User: The target is a head-tail adaptor protein from Eubacteriales, possibly a single domain of it: MWDEQIELIKTNQEGDDAGDCIQTEGQSRKVFIIKKEISQNEFYKAHSEGFKIALKFEMNAFEYENEMKVKYEGITYNVIRTFKNNELIEITVGSETHGTT
The starting nanobody is: QVQLQESGGGLVQAGGSLRLSCAASGYTDSIKIFGWYRQAPGKEREFVAAIYIDGRTYYADSVKGRFTISRDNAKNTVYLQMNSLKPEDTAVYYCAALVYSRSLKFYWGQGTQVTVSS

The two are predicted to dock like this:
């Protein structure tokens, strides 16, 4: 019935000789999620951090490997926060760009 | 509704093996993931292993290389082969079926006791 998925994208932090971190996209994998309502407080918090869009997903905690980027409906989001609750984890993500504009 | 029935638990010496089974019945077509979790006395329930409908598997670090999860789609049955058992593996083992609908729902079995003696 419900088959909504996100792509969890591993980011490799590669240091150059100058010591700068260069983020590259590594492996991605799809996981099933439930999209959750974002609270007014969560919305304002994300906006104060410079994100114009914030989404929240619920998924199995065992599937999350501390990925920093999530792709959903063609848009790549940054992971802002995670909250583990027993066997589940909620992931709040944000984008500085408006989604389907 | 999904019902789960575990079997195969028992008492075993350290270093031994056990195979747990979990048979699913009810509305099984919507199950995306089968899992095994365990709970030792005084501890929170912890993830052990999971298998997706497409065959992907996940294991907790503490059991990698010793435990193998598998499934028989025709029988709606999932198995946990536990080898090289240690006393710290002593726990009640729960089968879980994960269904995605308006929410992520866990269906749990009643649990089967595994006791590993030294």
């Amino acid at each position: 019935m419900w088959d909504e998925q996100i792509e969890l994208i591993k980011t490799n932090q590669e240091g150059d000789d100058a010591g700068d971190c260069i983020q590259t996209e590594g492996q991605s994998r799809k996981v099933f999620i439930i999209k959750k309502e974002i609270s007014q407080n969560e919305f304002y918090k994300a906006h104060s951090e410079g994100f114009k869009i914030a989404l929240k997903f619920e998924m199995n905690a065992f599937e999350y490997e501390n990925e920093m980027k999530v792709k959903y409906e063609g848009i790549t989001y940054n992971v802002i926060r995670t909250f583990k609750n027993n066997e589940l984890i909620e992931i709040t993500v944000g984008s500085e760009t408006h989604g389907t504009t | 509704q999904v019902q789960l029935q575990e079997s195969g638990g028992g008492l075993v010496q350290a270093g031994g093996s056990l195979r747990l089974s979990c048979a699913a019945s009810g509305y099984t077509d919507s199950i995306k993931i089968f899992g095994w979790y365990r709970q030792a006395p005084g501890k929170e329930r912890e993830f052990v292993a999971a298998i997706y409908i497409d065959g992907r598997t996940y294991y907790a670090d503490s059991v990698k290389g010793r435990f193998t999860i598998s499934r028989d789609n025709a029988k709606n049955t999932v198995y946990l082969q536990m080898n090289s058992l240690k006393p710290e593996d002593t726990a009640v083992y729960y089968c879980a079926a994960l269904v995605y609908s308006r929410s992520l729902k866990f269906y749990w079995g009643q649990g089967t006791q595994v006791t590993v003696s030294s």
Where do they meet?

Advisor: The site combines the target's strand residues F32, M59, N60 and L88, helical F62 and E63, and loop residues such as I34 and E87. The nanobody uses all three CDR loops and part of its framework. Every structure and outcome here is computed, with no experimental support. Numbering is sequential along each chain.

User: What does Y52F do in CDR2?

Advisor: Y52 rests against target E63 and hydrogen-bonds to it. The swap is predicted to weaken binding. F52 touches target F62 and E63, but the bond is gone, so the hydroxyl probably matters. Binder K32 also leaves target F32.

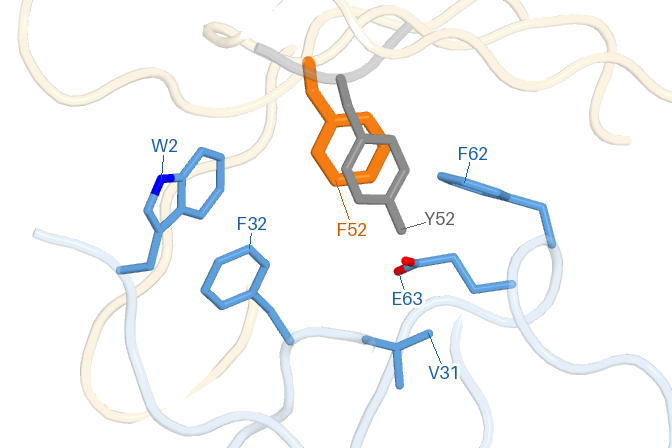
Y52F, with the old side chain gray, the new one orange, and target residues including F62 and E63 blue. These views use one predicted model apiece and draw its polar contacts as dashes; the description keeps to bonds found in a majority of the models.

User: And Y100D in CDR3?

Advisor: Y100 lies against target F32 and I34 and hydrogen-bonds to N60. The modelled interface deteriorates. Aspartate finds no lasting partner, though binder L104 picks up target I34. It is likely too short and polar to replace the ring.

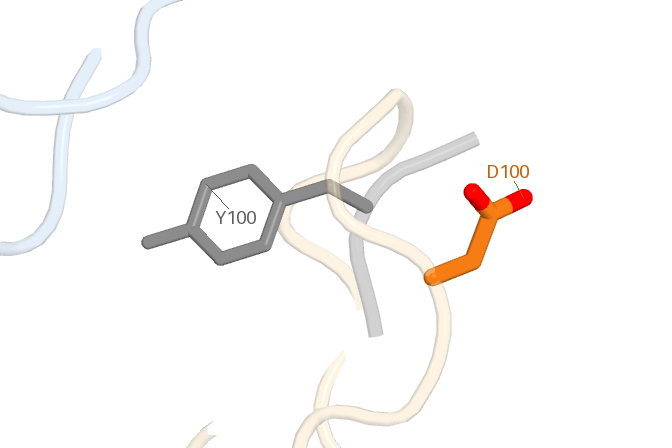
Y100D, with the old binder overlaid on the new pose and no target residue near enough to draw.

User: What about Y100R?

Advisor: This replaces the same ring against target F32, I34 and N60, and is predicted to be severely damaging. No reliable pose emerges. Perhaps a flexible, charged side chain suits this largely nonpolar patch poorly.

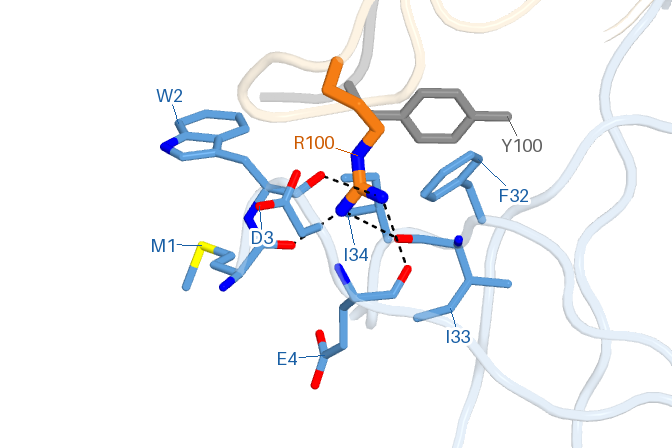
Y100R near target W2, D3, F32 and I34.

User: How does R102S+L104S fare?

Advisor: In CDR3, R102 grazes target I34, while L104 sits on target M59 and L88. The mutant underperforms in silico, and its placement is uncertain. Losing leucine's hydrophobic contact is a plausible cause, but the swaps cannot be separated.

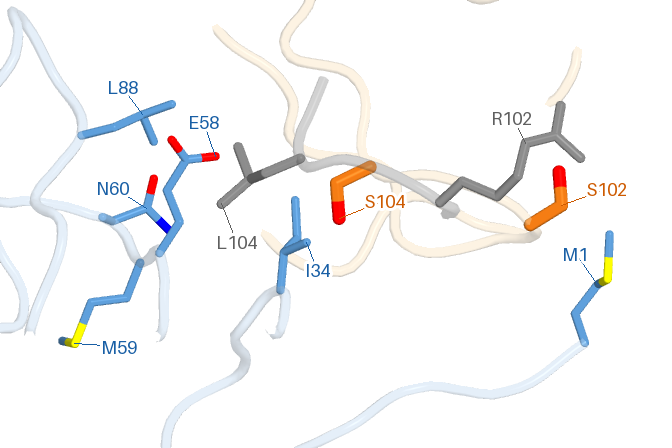
R102S+L104S with target I34, M59 and L88.

User: What happens with Y52W?

Advisor: The parent, still the starting design, bonds to target E63 through Y52. Tryptophan is predicted to impair binding greatly, and the pose is unresolved. Like phenylalanine it lacks the hydroxyl, and its bulk may add a problem of fit.

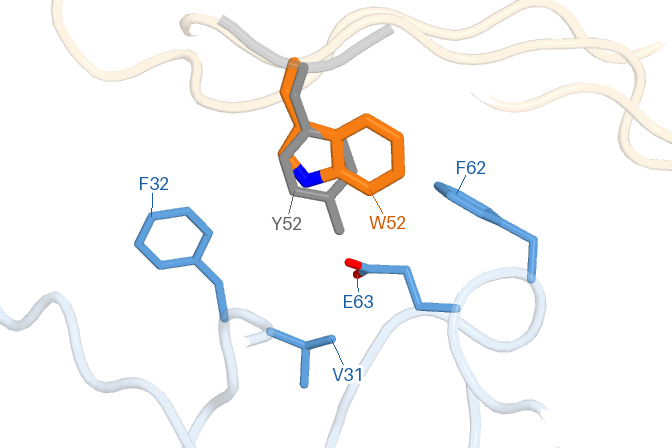
Y52W beside target F32, F62 and E63.

User: And F106Y?

Advisor: F106 in CDR3 lies on target E87 and L88. The swap is predicted to strengthen binding, and this mutant becomes the parent. Y106 keeps both contacts while touching and hydrogen-bonding to target N60. The hydroxyl seems to add a polar partner at no cost to packing.

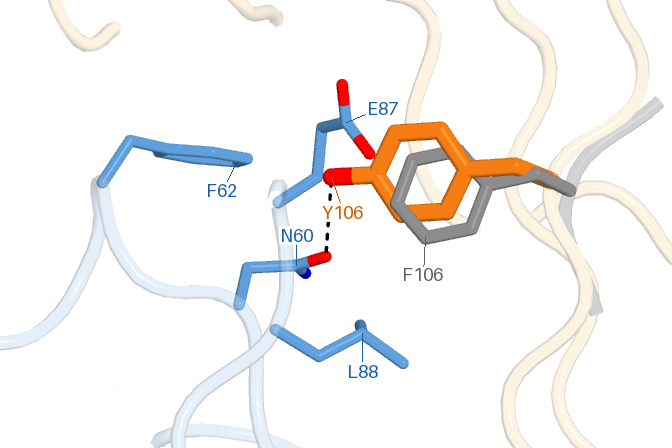
F106Y with target N60, F62, E87 and L88.

User: What does S30D+S103Y do?

Advisor: S30 in CDR1 brushes target M1, and S103 in CDR3 brushes target I34. The pair is predicted to be tolerated, without benefit, so the parent stays. D30 has no stable contact and Y103 only skims I34, suggesting peripheral positions, although binder R102 now meets target W2.

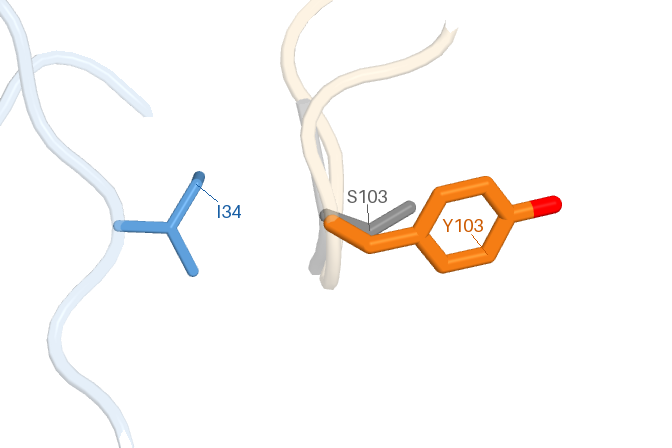
S103Y beside target I34.

User: How about S103D+L104W?

Advisor: S103 lightly touches target I34, and L104 covers target M59 and L88. The modelled interface deteriorates sharply, leaving no trustworthy pose. Tryptophan may be too large, or aspartate unwelcome on an acidic surface.

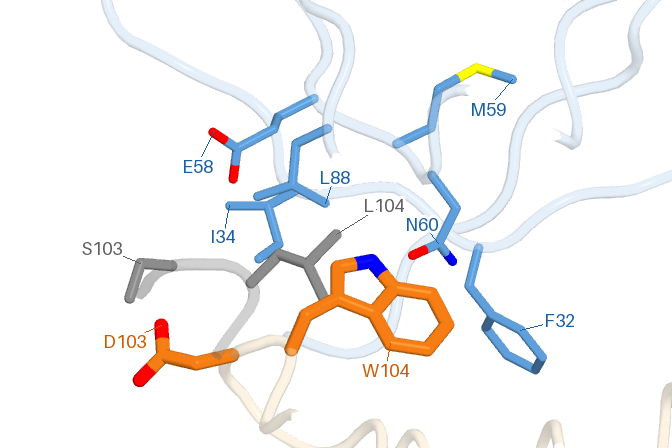
S103D+L104W near target I34, E58, M59 and L88.

User: And I53W+K105T?

Advisor: Neither I53 in CDR2 nor K105 in CDR3 consistently touches the target. The mutant outperforms the parent in silico, and both swaps carry forward. W53 reaches target F32, while T105 stays uninvolved and binder Y52 loses its packing against target E63. The new aromatic contact could explain the gain, but removing lysine may also contribute.

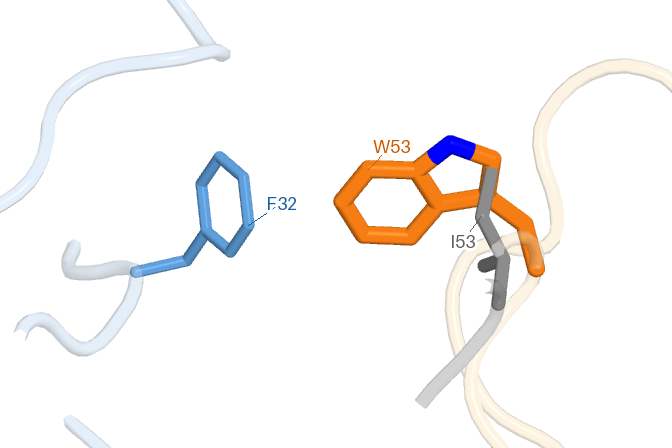
I53W beside target F32.

User: What does Y100M do?

Advisor: In this parent, Y100 rests on target F32 and hydrogen-bonds to N60. Methionine is predicted to impair binding. It touches target F32 and I33, and binder L104 gains target I34, but the bond disappears. Hydrophobic contact alone appears insufficient.

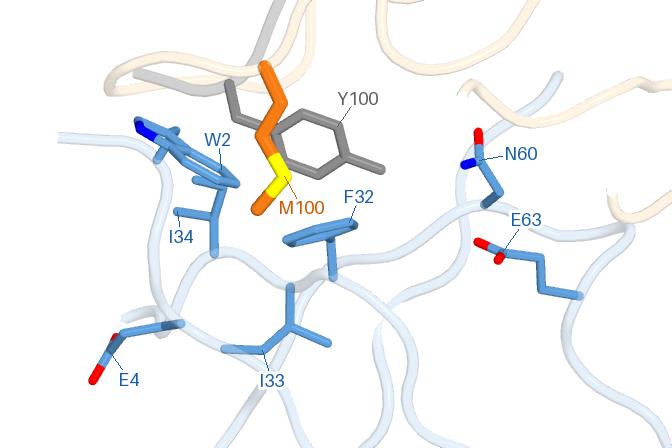
Y100M with target F32, I33, I34 and N60.

User: And L104S+Y106W?

Advisor: L104 contacts target M59 and L88; Y106 bonds to target N60 and lies against it, E87 and L88. The pair is predicted to weaken binding greatly. S104 trades M59 for target W2 and a hydrogen bond to E58. W106 keeps the N60 bond and reaches target F62. Other contacts shift, with binder Y100 leaving target F32. Lost hydrophobic packing may outweigh the additions, though the contacts give no clear explanation.

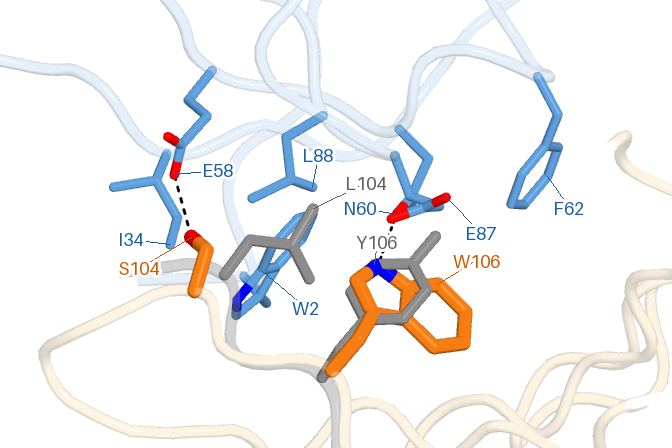
L104S+Y106W with target W2, E58, N60, F62 and L88.

User: How does Y100H fare?

Advisor: Again, the tyrosine engages target F32 and N60. The mutant underperforms in silico. Histidine instead meets target W2 and I34 and bonds to the backbone of target I33, while binder L104 gains target I34 and E58. These apparently cannot replace tyrosine's bridge between F32 and N60.

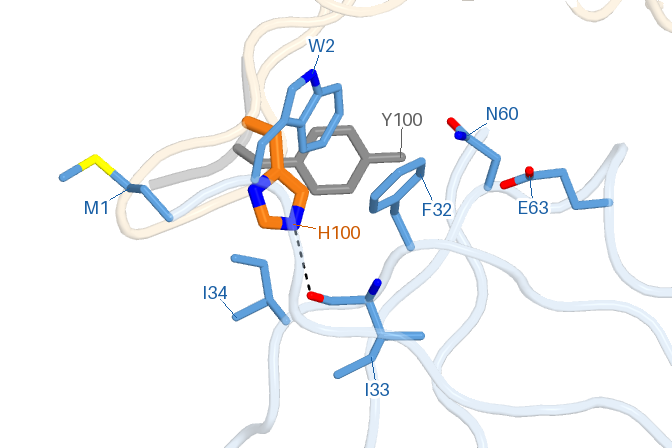
Y100H among target W2, F32, I33, I34 and N60.

User: What about F34Y+L104I?

Advisor: F34 in CDR1 has no persistent target contact, while L104 sits on target M59 and L88. The modelled interface improves, making this the parent. I104 keeps both contacts, adds target E58 and hydrogen-bonds to it through its own backbone. Binder R102 gains a backbone bond to target K36. Isoleucine's branching may settle the loop, although Y34, still without a partner, could help indirectly.

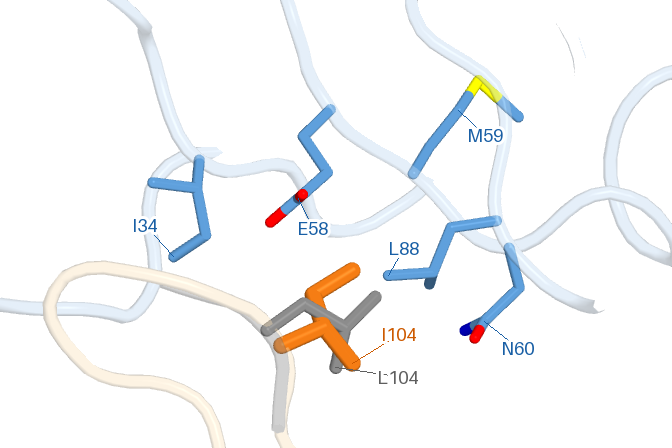
L104I with target E58, M59 and L88.

User: And S101G?

Advisor: S101 in CDR3 only skims target W2 and I34. Predicted binding is essentially unchanged, and the parent stays. Glycine still grazes I34, which binder I104 now contacts. The serine side chain probably contributes little.

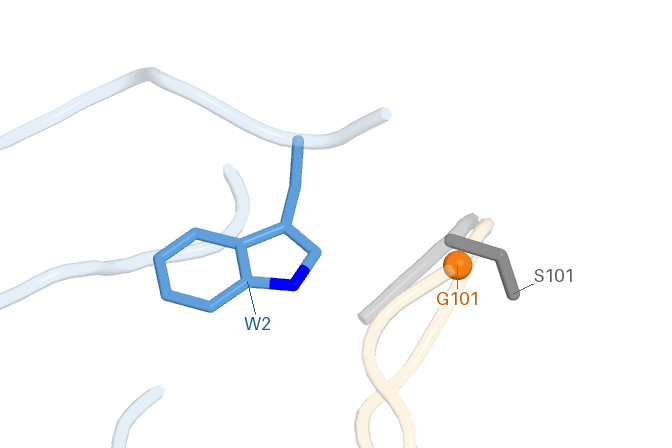
S101G beside target W2.

User: What does R102P do?

Advisor: R102 leans on target W2 and bonds through its backbone to target K36. The swap is predicted to be highly damaging. Proline merely brushes target W2 and I34. Binder Y100 loses target I34, I104 its bond to target E58, and Y106 its contact with target L88. Proline restricts the backbone and lacks an amide hydrogen, so it likely distorts CDR3.

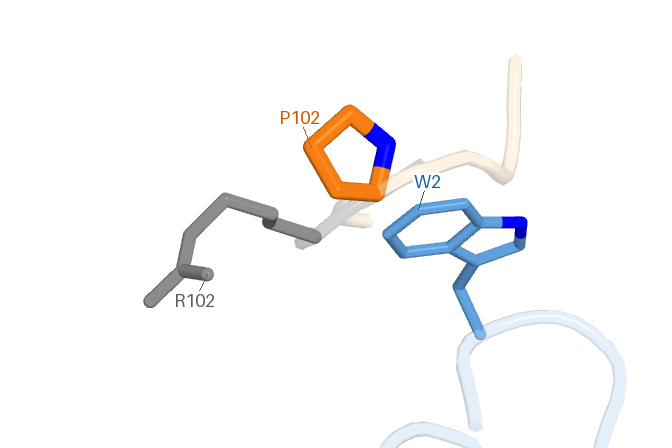
R102P near target W2, with the old binder overlaid on the new pose.

User: How about D29S+S101G?

Advisor: D29 in CDR1 has no regular partner, and S101 grazes target W2 and I34. The mutant performs about like the parent in silico and is not kept. Contacts at both positions are unchanged, consistent with minor roles.

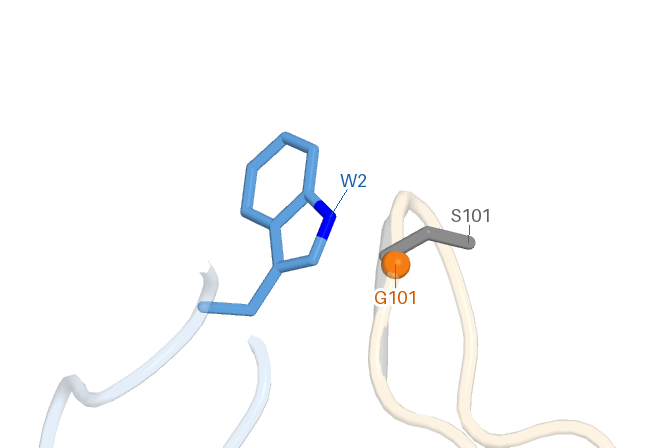
The S101G swap of D29S+S101G, beside target W2.

User: And I33V+L98F?

Advisor: Binder I33 in CDR1 lightly touches target N60 and E63, and L98 in CDR3 brushes target N60 and F62. The pair is predicted to weaken binding. V33 skims target N60 and F62, F98 presses on target N60, E87 and L88, and binder R56 gains contacts. However, Y106 loses its bond to target N60, and R102 its bond to target K36. The new ring may crowd Y106, though valine's share is unknown.

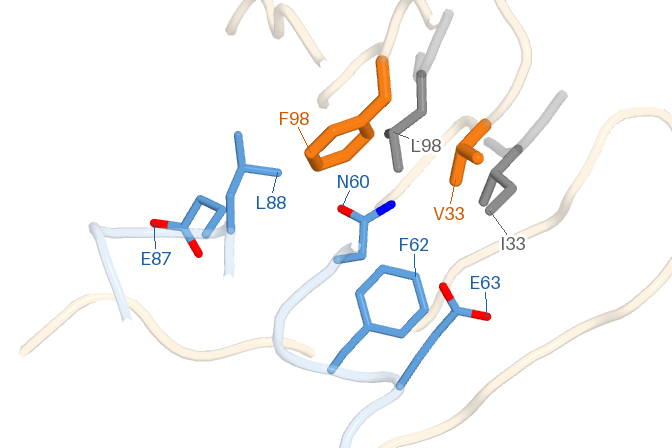
I33V+L98F with target N60, F62, E87 and L88.

User: Which design comes out best overall?

Advisor: The one carrying F34Y+I53W+L104I+K105T+F106Y, which far outperforms the start in silico and has a confidently modelled interface: QVQLQESGGGLVQAGGSLRLSCAASGYTDSIKIYGWYRQAPGKEREFVAAIYWDGRTYYADSVKGRFTISRDNAKNTVYLQMNSLKPEDTAVYYCAALVYSRSITYYWGQGTQVTVSS

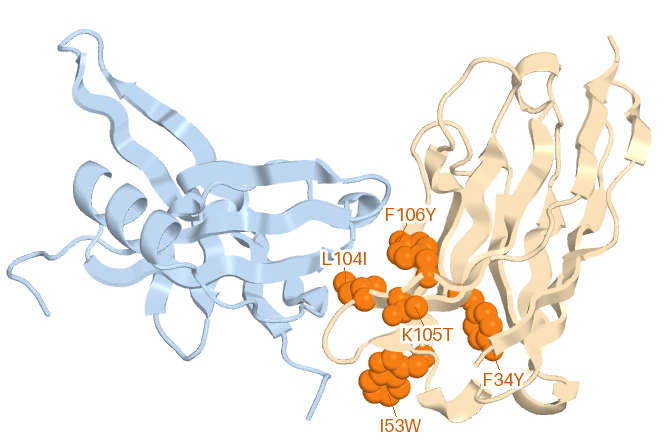
The final complex, with the target pale blue, the binder pale orange, and side chains changed from the start as orange spheres.

User: What does this target want from a binder?

Advisor: The predictions favor tyrosines where a ring can also place a hydrogen bond: Y100 spanning target F32, I34 and N60, Y106 joining target N60, E87 and L88, and Y52 reaching target E63. They also favor a medium-sized aliphatic residue at 104 against target E58, M59 and L88, and tryptophan at 53 against target F32, though I104 and W53 each arrive with a second swap.

Around these, binder F47, A50 and Y58 cover target F62, while framework Y37, R45 and W108 surround target E87, with R45 forming a salt bridge. Alternatives at those positions are untested. Binder positions 29, 30 and 101 appear more forgiving.

The predictions argue against replacing Y52 or Y100 and against proline at 102. Less certainly, since the swaps come in pairs, they disfavor serine or tryptophan at 104 and extra bulk at 98 or 106. New contacts seem most useful when the existing CDR3 packing and hydrogen bonds survive.